Mutating a minibinder against a YraN family protein

The target, a YraN family protein from Acidithiobacillales or possibly one domain of it: MIRLPWPSTQEKGRASEDLALHFLQSRGHHLVARNFRCRRGELDLITLEAATLVFVEVRYRSHAGFGGAALSVDPRKQAKLIQAARYFLHQHPEHQHRDCRFDIIAFDARRQPQWIQHAFEVSDT

The starting binder, a helical design of 66 residues: MISREERRRIIEELKRRIRSLRDRGKISDSIAAFLFELLDRAEELDDESFLRLMRAIYTFLKDAEQ

A model of the two together, with the target as the first chain:
Amino acid sequence: MIRLPWPSTQEKGRASEDLALHFLQSRGHHLVARNFRCRRGELDLITLEAATLVFVEVRYRSHAGFGGAALSVDPRKQAKLIQAARYFLHQHPEHQHRDCRFDIIAFDARRQPQWIQHAFEVSDT
Amino acid sequence: MISREERRRIIEELKRRIRSLRDRGKISDSIAAFLFELLDRAEELDDESFLRLMRAIYTFLKDAEQ
């Protein structure tokens, strides 16, 4: 039996983002942008839930062992995400009036999928 | 253009694979339920979104099959 190649890290990341996007869309979110990159950082998904702009960090783990750590974002990563979000808002005046939040969606084959809304504060907006 | 019959065939094949992996303990019951929820809504998607979702589920299942 011929074994198929293992998906690359990039392919697994794209798959997780697609699953998260479809899930959010089933919950009434609309896609604004994906894979937004700037010098200060990058944002996986940007969606609208009604009038609220939601910045979504998507995570996938194929191995158990980092339980609670997978649901948190270390302070250095948080700062980069916040800076990228501020840059996005600067470039998109049509969204500058909106309330914003950061969410995490985490997938693990062995555990229930988790959606942590308002996972950390967007301070100093 | 993907016919409605072809969409149903693809969805059913993925559902069978999800059930098989769940029964073998490769994915949890909650992950299986999550994927079934996505598949239940998949017929309403446009062709591009449908194919992206199918590819994403297939990739997730291949990774979990390890």
């Amino acid at each position: 039996m011929i074994r198929l190649p293992w998906p690359s890290t990039q392919e697994k990341g794209r798959a997780s983002e697609d699953l998260a996007l479809h899930f959010l869309q089933s919950r009434g979110h609309h896609l604004v942008a994906r894979n937004f990159r700037c010098r200060r950082g990058e944002l996986d998904l940007i969606t609208l839930e009604a009038a609220t702009l939601v910045f979504v960090e998507v995570r996938y783990r194929s191995h158990a062992g980092f339980g609670g750590a997978a649901l948190s974002v270390d302070p250095r990563k948080q700062a980069k995400l916040i800076q990228a979000a501020r840059y996005f808002l600067h470039q998109h005046p049509e969204h500058q009036h909106r309330d914003c939040r950061f969410d995490i969606i985490a997938f693990d084959a062995r555990r229930q999928p988790q959606w942590i809304q308002h996972a950390f504060e967007v301070s100093d907006t | 253009m993907i016919s409605r019959e072809e969409r149903r065939r693809i969805i059913e094949e993925l559902k069978r694979r999800i059930r098989s992996l769940r029964d073998r303990g490769k994915i949890s019951d909650s992950i299986a339920a999550f994927l079934f929820e996505l598949l239940d809504r998949a017929e309403e998607l446009d062709d591009e979104s449908f194919l992206r979702l199918m590819r994403a589920i297939y990739t997730f299942l291949k990774d979990a099959e390890q």

The binder addresses the site mainly with its second and third helices. Helix 2 meets target Phe23, Arg27, Phe107 and the loop from Asp108 to Pro113. Helix 3 runs along the target helix bearing Lys12, Ala15, Leu19 and His22, and also reaches target Trp6, Pro7 and Tyr60.

All structures and binding effects here are computed, and only experiments could confirm them. Each variant is compared with the parent sequence, meaning the best design up to that point.

1. What happens when S30G and T59V enter the starting design? Prediction: the variant binds much better, and it becomes the parent sequence. In binder helix 3, Val59 replaces threonine's hydroxyl with a methyl, keeps target Pro7 and Ala15, and adds Lys12. In helix 2, Gly30 gives up serine's hydrogen bond to the backbone of target Gln112, while nearby binder Ser28 gains one to the backbone of target Arg111. Removing a side chain may let the two loops settle together, but the credit cannot be divided between the mutations.

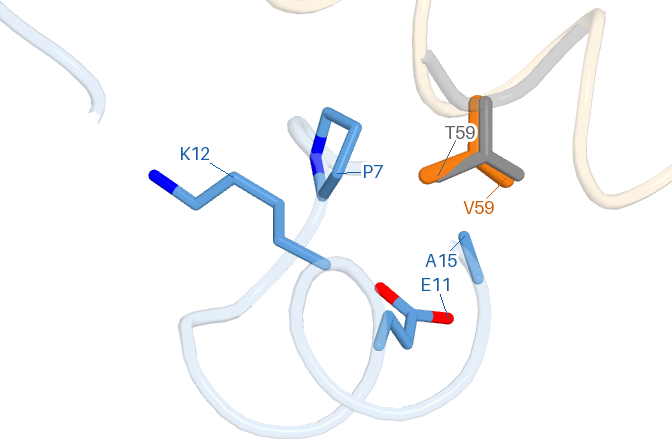
T59V beside target Pro7, Glu11, Lys12 and Ala15, with the old side chain gray, the new one orange and target residues blue. Here and below, any dashes link polar atoms that lie close in one sampled model; the text follows the consensus of the predictions, so the two can differ.

2. How does the binder respond to S28A with L45F? Prediction: affinity falls, so the parent sequence stays. Binder loop residue 28 keeps its backbone hydrogen bond with target Ala109, but without a hydroxyl it loses the bond to the Arg111 backbone, a plausible cost. In another binder loop, Phe45 meets target His22 just as leucine does, so its extra bulk finds no new partner.

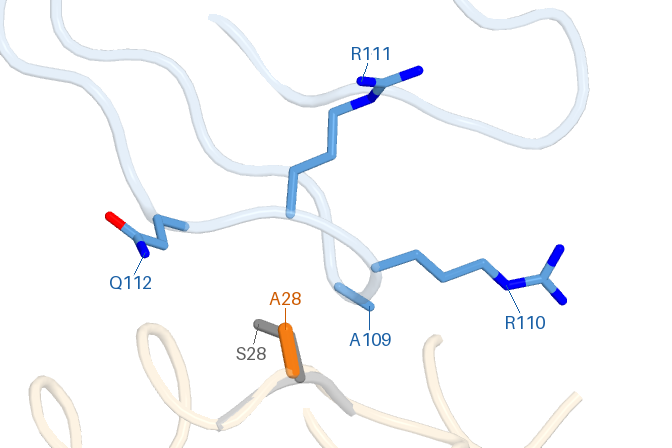
S28A and target Ala109, Arg110, Arg111 and Gln112.

3. What do F34V and A56Y do together? Prediction: they are severely damaging. The complex cannot be modelled reliably, so only the parent's contacts offer clues. There, binder Phe34 in helix 2 lies against target Phe23, Phe107 and Pro113, and binder Ala56 in helix 3 faces target Ala15 and Leu19. Valine may leave a hollow, tyrosine may crowd the target helix, or both.

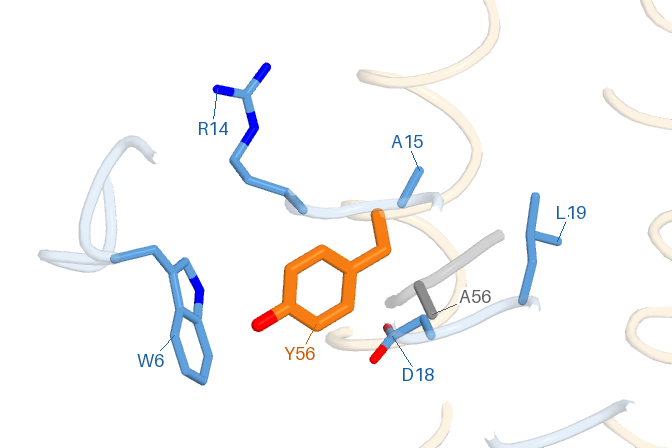
A56Y near target Ala15, Asp18 and Leu19.

4. What about I31L paired with A56Q? Prediction: this variant binds far worse, with no dependable placement on the target. Leucine moves the branch point of binder Ile31, a helix 2 residue nestled against target Asp108, Ala109 and Pro113. Glutamine brings a longer, polar side chain to binder position 56. A second setback involving that alanine suggests limited room there, although neither mutation is tested alone.

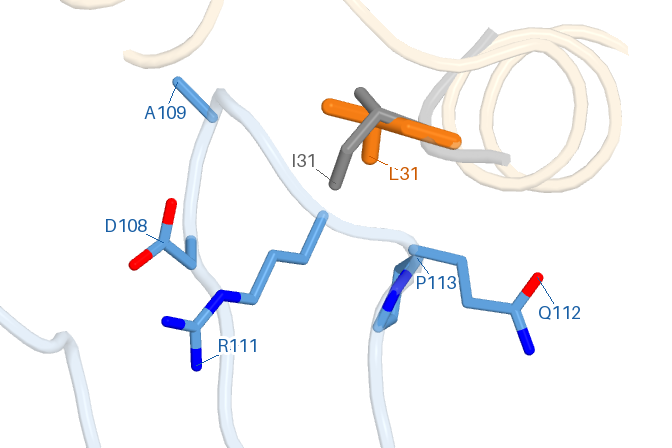
I31L beside target Asp108, Ala109 and Pro113.

5. How do S28Y, G30S, S49H and K62F fare as a set? Prediction: affinity drops sharply, and the binding arrangement is uncertain. Every mutation adds bulk. Tyr28 and Ser30 alter the binder segment facing the target loop, removing the serine that bonds to target Arg111. In binder helix 3, His49 and Phe62 put rings where the parent grazes target His22 and touches Pro7. Crowding is possible at either site.

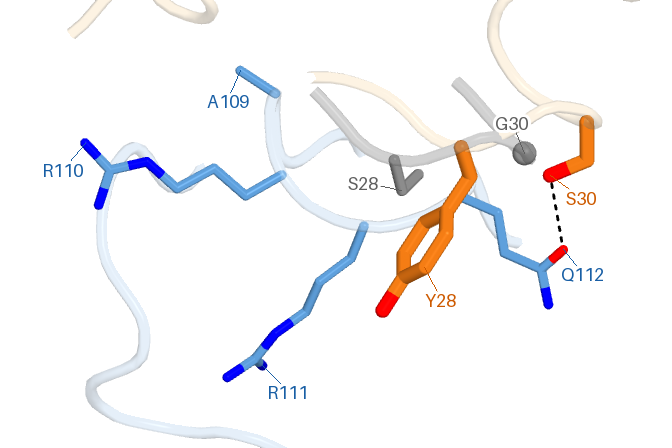
S28Y and G30S alongside target Ala109 to Gln112.

6. What follows from combining G25A and L45F? Prediction: the pair is expected to hurt. Binder Ala25, in a loop, just brushes target Arg110, where glycine makes no lasting contact. Binder Phe45 again meets only target His22, and binder Phe34 picks up target Leu19. These contacts do not explain the decline. L45F now appears in two variants predicted to bind worse, which makes it a suspect, though losing glycine's backbone freedom could also matter.

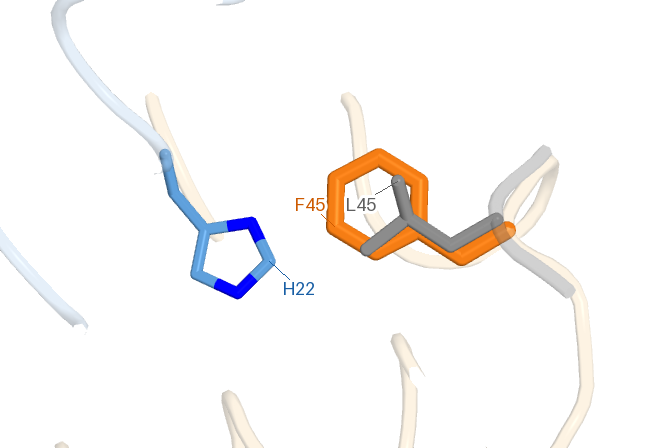
L45F next to target His22.

7. Where do G25I, K26R, S49N and A56M lead? Prediction: the variant binds much worse, and no trustworthy complex emerges. In the parent, binder Gly25 has no stable partner, while Lys26 and Ser49 only skim target Ala109 and His22, respectively. Binder Ala56 has the firmest contacts of the four. Aromatic, polar and now flexible nonpolar replacements there all accompany large losses, pointing to size as a likely problem.

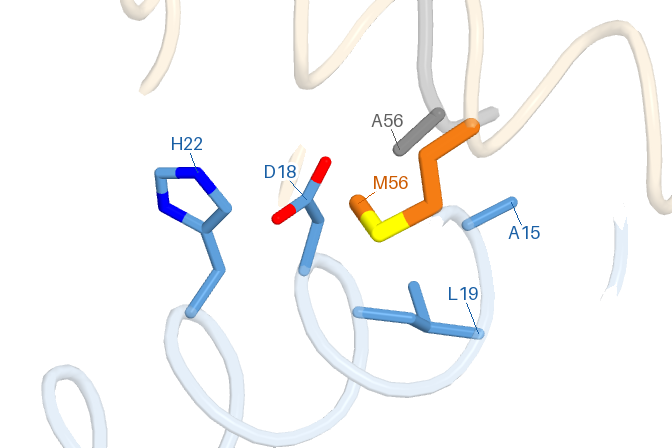
A56M facing target Ala15, Asp18, Leu19 and His22.

8. What is the effect of I31M and L35M, both in binder helix 2? Prediction: affinity rises, and both mutations pass into the new parent sequence. Binder Met31 keeps target Pro113 and exchanges Asp108 and Ala109 for Phe107. Its unbranched, sulfur-containing side chain can adapt to an aromatic surface, which may explain the gain. Binder Met35 loses leucine's contact with target Leu19, so any contribution from it is probably indirect.

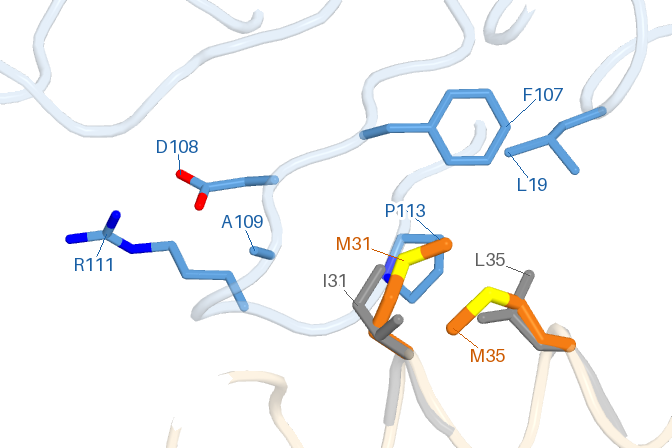
I31M and L35M with target Leu19, Phe107, Asp108, Ala109 and Pro113.

9. How do I27L, F34I, F60L and K62A change things? Prediction: the combination is advantageous, and all four are carried forward. Binder loop residue Leu27 rests more firmly against target Ala109. Binder Ile34 retains target Phe23 and Pro113 but lets go of Phe107. In helix 3, Leu60 holds target Leu19 and Tyr60 while trading Ala109 for Ala15, and Ala62 largely withdraws from target Pro5 and Pro7. Binder Met31, Leu38 and Val59 gain target Asp108, Leu19 and Glu11, respectively, though binder Ala56 loses Leu19. Smaller nonpolar side chains may let the helices seat better, but no single mutation can claim the improvement.

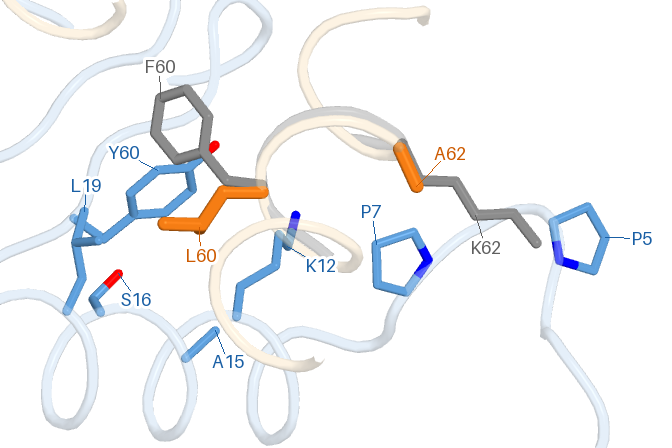
F60L and K62A among target Pro5, Pro7, Ala15, Leu19 and Tyr60.

10. What comes of R52E and D63T in binder helix 3? Prediction: affinity is essentially unchanged, and the parent sequence is kept. Binder Arg52 pairs with target Asp18 but lies near the like-charged Arg34. Glutamate reverses that arrangement and adds a hydrogen bond to target His22, although binder Ser49 loses its own. Binder Thr63 still touches target Lys12 and Tyr60, without aspartate's salt bridge and hydrogen bond. Either these polar links matter little, or gains and losses cancel.

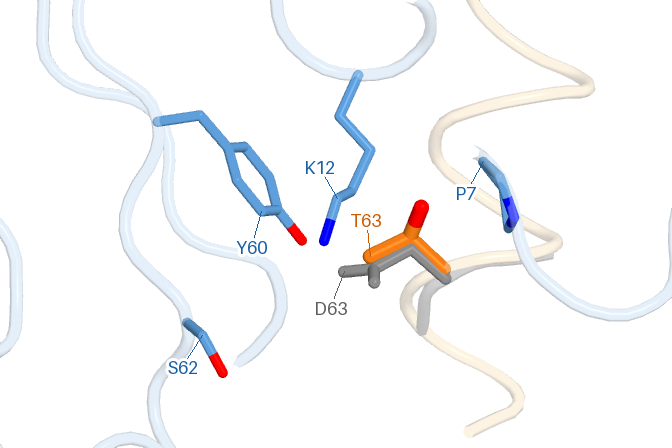
D63T near target Lys12 and Tyr60.

11. What happens with R17D, S28Y, L53H and L60W? Prediction: they are expected to hurt greatly. Binder Trp60 extends to target Phe107, Asp108 and Ala109, Tyr28 spreads to target Gln112 and Pro113, and Asp17 in helix 1 newly touches target Met1. Yet binder position 28 loses its bond to target Arg111, and His53 in helix 3 abandons leucine's contact with target His22. Binder Met31, Ile34 and Glu37 also lose partners. The large rings may gain their contacts by displacing better-fitting ones.

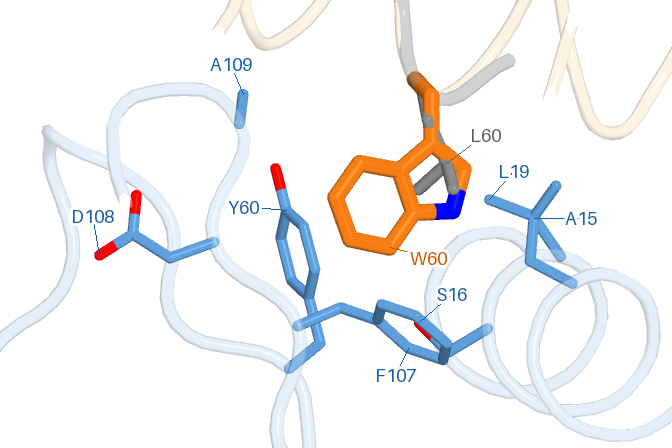
L60W amid target Ala15, Leu19, Tyr60, Phe107, Asp108 and Ala109.

12. How does the pair L45S and R55D perform? Prediction: it is tolerated, without displacing the parent sequence. Binder Ser45 drops leucine's faint contact with target His22, while binder Ser49 gains a hydrogen bond to that histidine. In helix 3, Asp55 forfeits arginine's salt bridge to target Glu11. That bridge seems dispensable, perhaps because water competes well for surface charges.

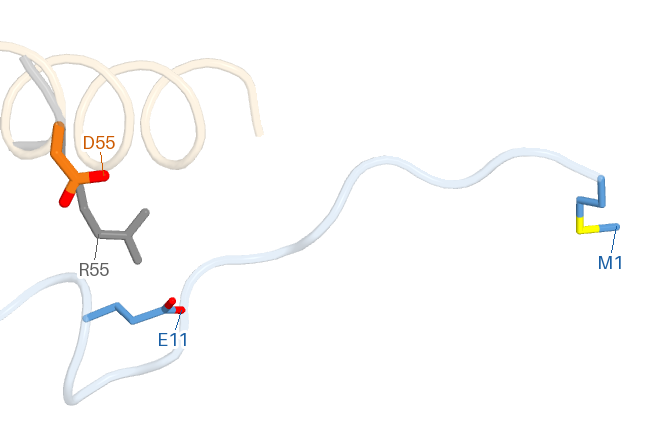
R55D with target Met1 and Glu11.

13. What do E37R and A62I bring? Prediction: the variant binds about as well as the parent sequence, which stays. In binder helix 2, Arg37 loses glutamate's hydrogen bond to target Ser26 and salt bridge to Arg27. Binder Ile62 leans more fully on target Pro7, while binder Val59 loses target Glu11. Added nonpolar contact may offset the lost bonds, or both positions may contribute little.

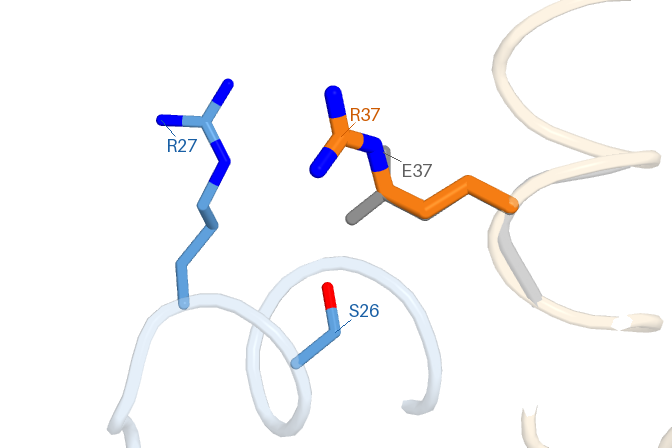
E37R opposite target Ser26 and Arg27.

14. What results from R17I, A33N, R41L and Q66R? Prediction: affinity holds roughly level, and none is adopted. Binder positions 17 and 33 have no lasting target contact before or after. Binder Leu41 in helix 2 touches target Ser26 more lightly than arginine does. At the binder's end, Arg66 keeps target Trp6 but loses a backbone hydrogen bond with His63. These positions appear peripheral.

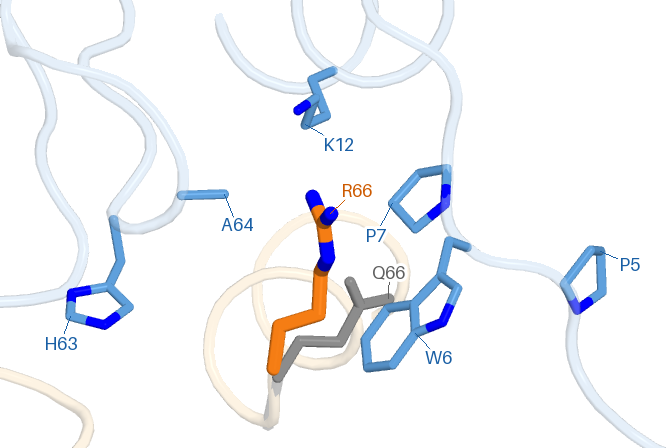
Q66R near target Trp6, Pro7 and His63.

15. How about R17K, L27Y, R52D and V59F? Prediction: this variant binds worse. Binder Lys17 stays off the target, and Tyr27 meets target Ala109 as leucine does. Binder Asp52 loses the salt bridge to target Asp18 without forming the one to Arg34 that the longer glutamate makes. Binder Phe59 reaches target Leu4 but leaves Pro7 and Lys12, suggesting that a ring overfills valine's niche. Binder Ser49 also loses its bond with target His22, so several causes are possible.

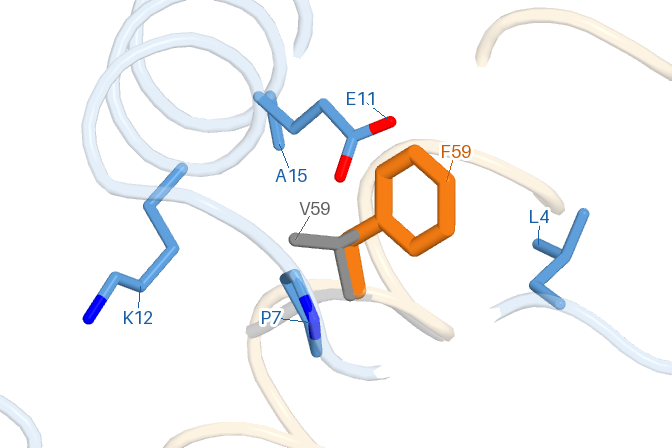
V59F surrounded by target Leu4, Pro7, Glu11, Lys12 and Ala15.

16. What is the outcome of L27I, R41A, Y58G and V59T? Prediction: the set is about neutral, leaving the parent sequence in place. Binder Ile27 loosens against target Ala109, Ala41 releases target Ser26, and Gly58 in helix 3 releases target Arg3. Binder Thr59 preserves all of valine's contacts, so compact shape may matter more there than polarity. This also cautions against crediting T59V alone for the first variant's gain.

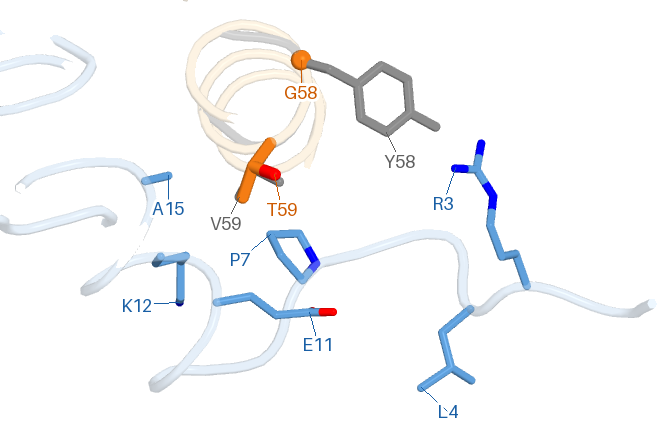
V59T and Y58G with target Arg3, Pro7, Glu11, Lys12 and Ala15.

17. What do S28W and M31Q do? Prediction: affinity falls. Binder Trp28 gains a hydrogen bond to target Gln112 but loses serine's bond to the Arg111 backbone. Binder Gln31 only grazes target Phe107, Asp108 and Pro113, and binder Ile34 slips off target Phe23. Although glutamine resembles methionine in length, its polar amide probably suits this largely nonpolar patch less well. Either mutation could be responsible.

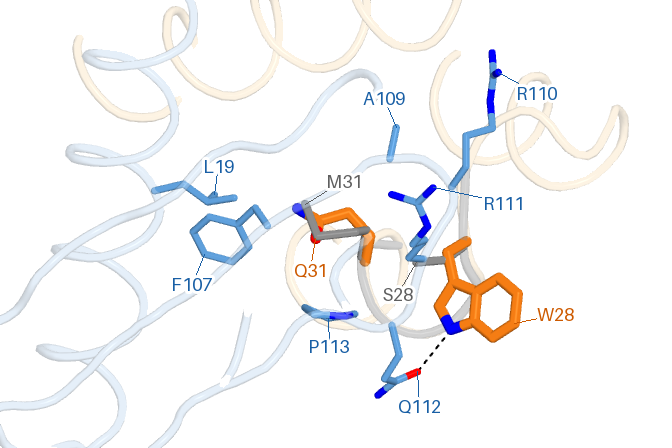
S28W and M31Q by target Phe107, Arg111, Gln112 and Pro113.

The best design overall is variant 9, which carries I27L, S30G, I31M, F34I, L35M, T59V, F60L and K62A. It has a confidently modelled interface and is predicted to bind much better than the starting design.

The final sequence: MISREERRRIIEELKRRIRSLRDRGKLSDGMAAIMFELLDRAEELDDESFLRLMRAIYVLLADAEQ

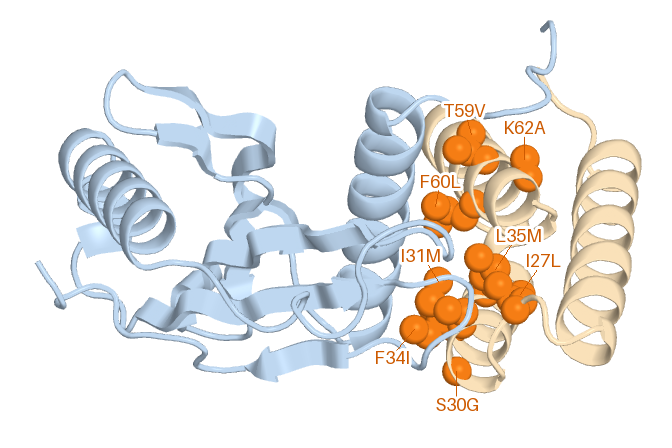
The whole final complex, with the target pale blue, the binder pale orange and side chains that differ from the start as orange spheres.

The predictions favor a close nonpolar fit, with the caveat that every mutation is judged in company. In binder helix 2, they favor flexible Met31 against target Phe107 and Pro113, with Ile34 and the unvaried Leu38 covering target Phe23. In helix 3, they favor Leu53 against target His22, a tiny Ala56 facing target Ala15, compact valine or threonine at 59, and Leu60 against target Leu19 and Tyr60. Beside the target's Ala109 to Gln112 loop, they favor binder Ser28, which bonds to the loop's backbone, together with Gly30.

The salt bridges at binder positions 37, 52, 55 and 63 appear negotiable, as do the side chains at 17, 33, 41, 58 and 66. The predictions argue against enlarging binder Ala56, replacing Ser28, making position 31 polar, or placing bulky rings at 45, 59 and 60.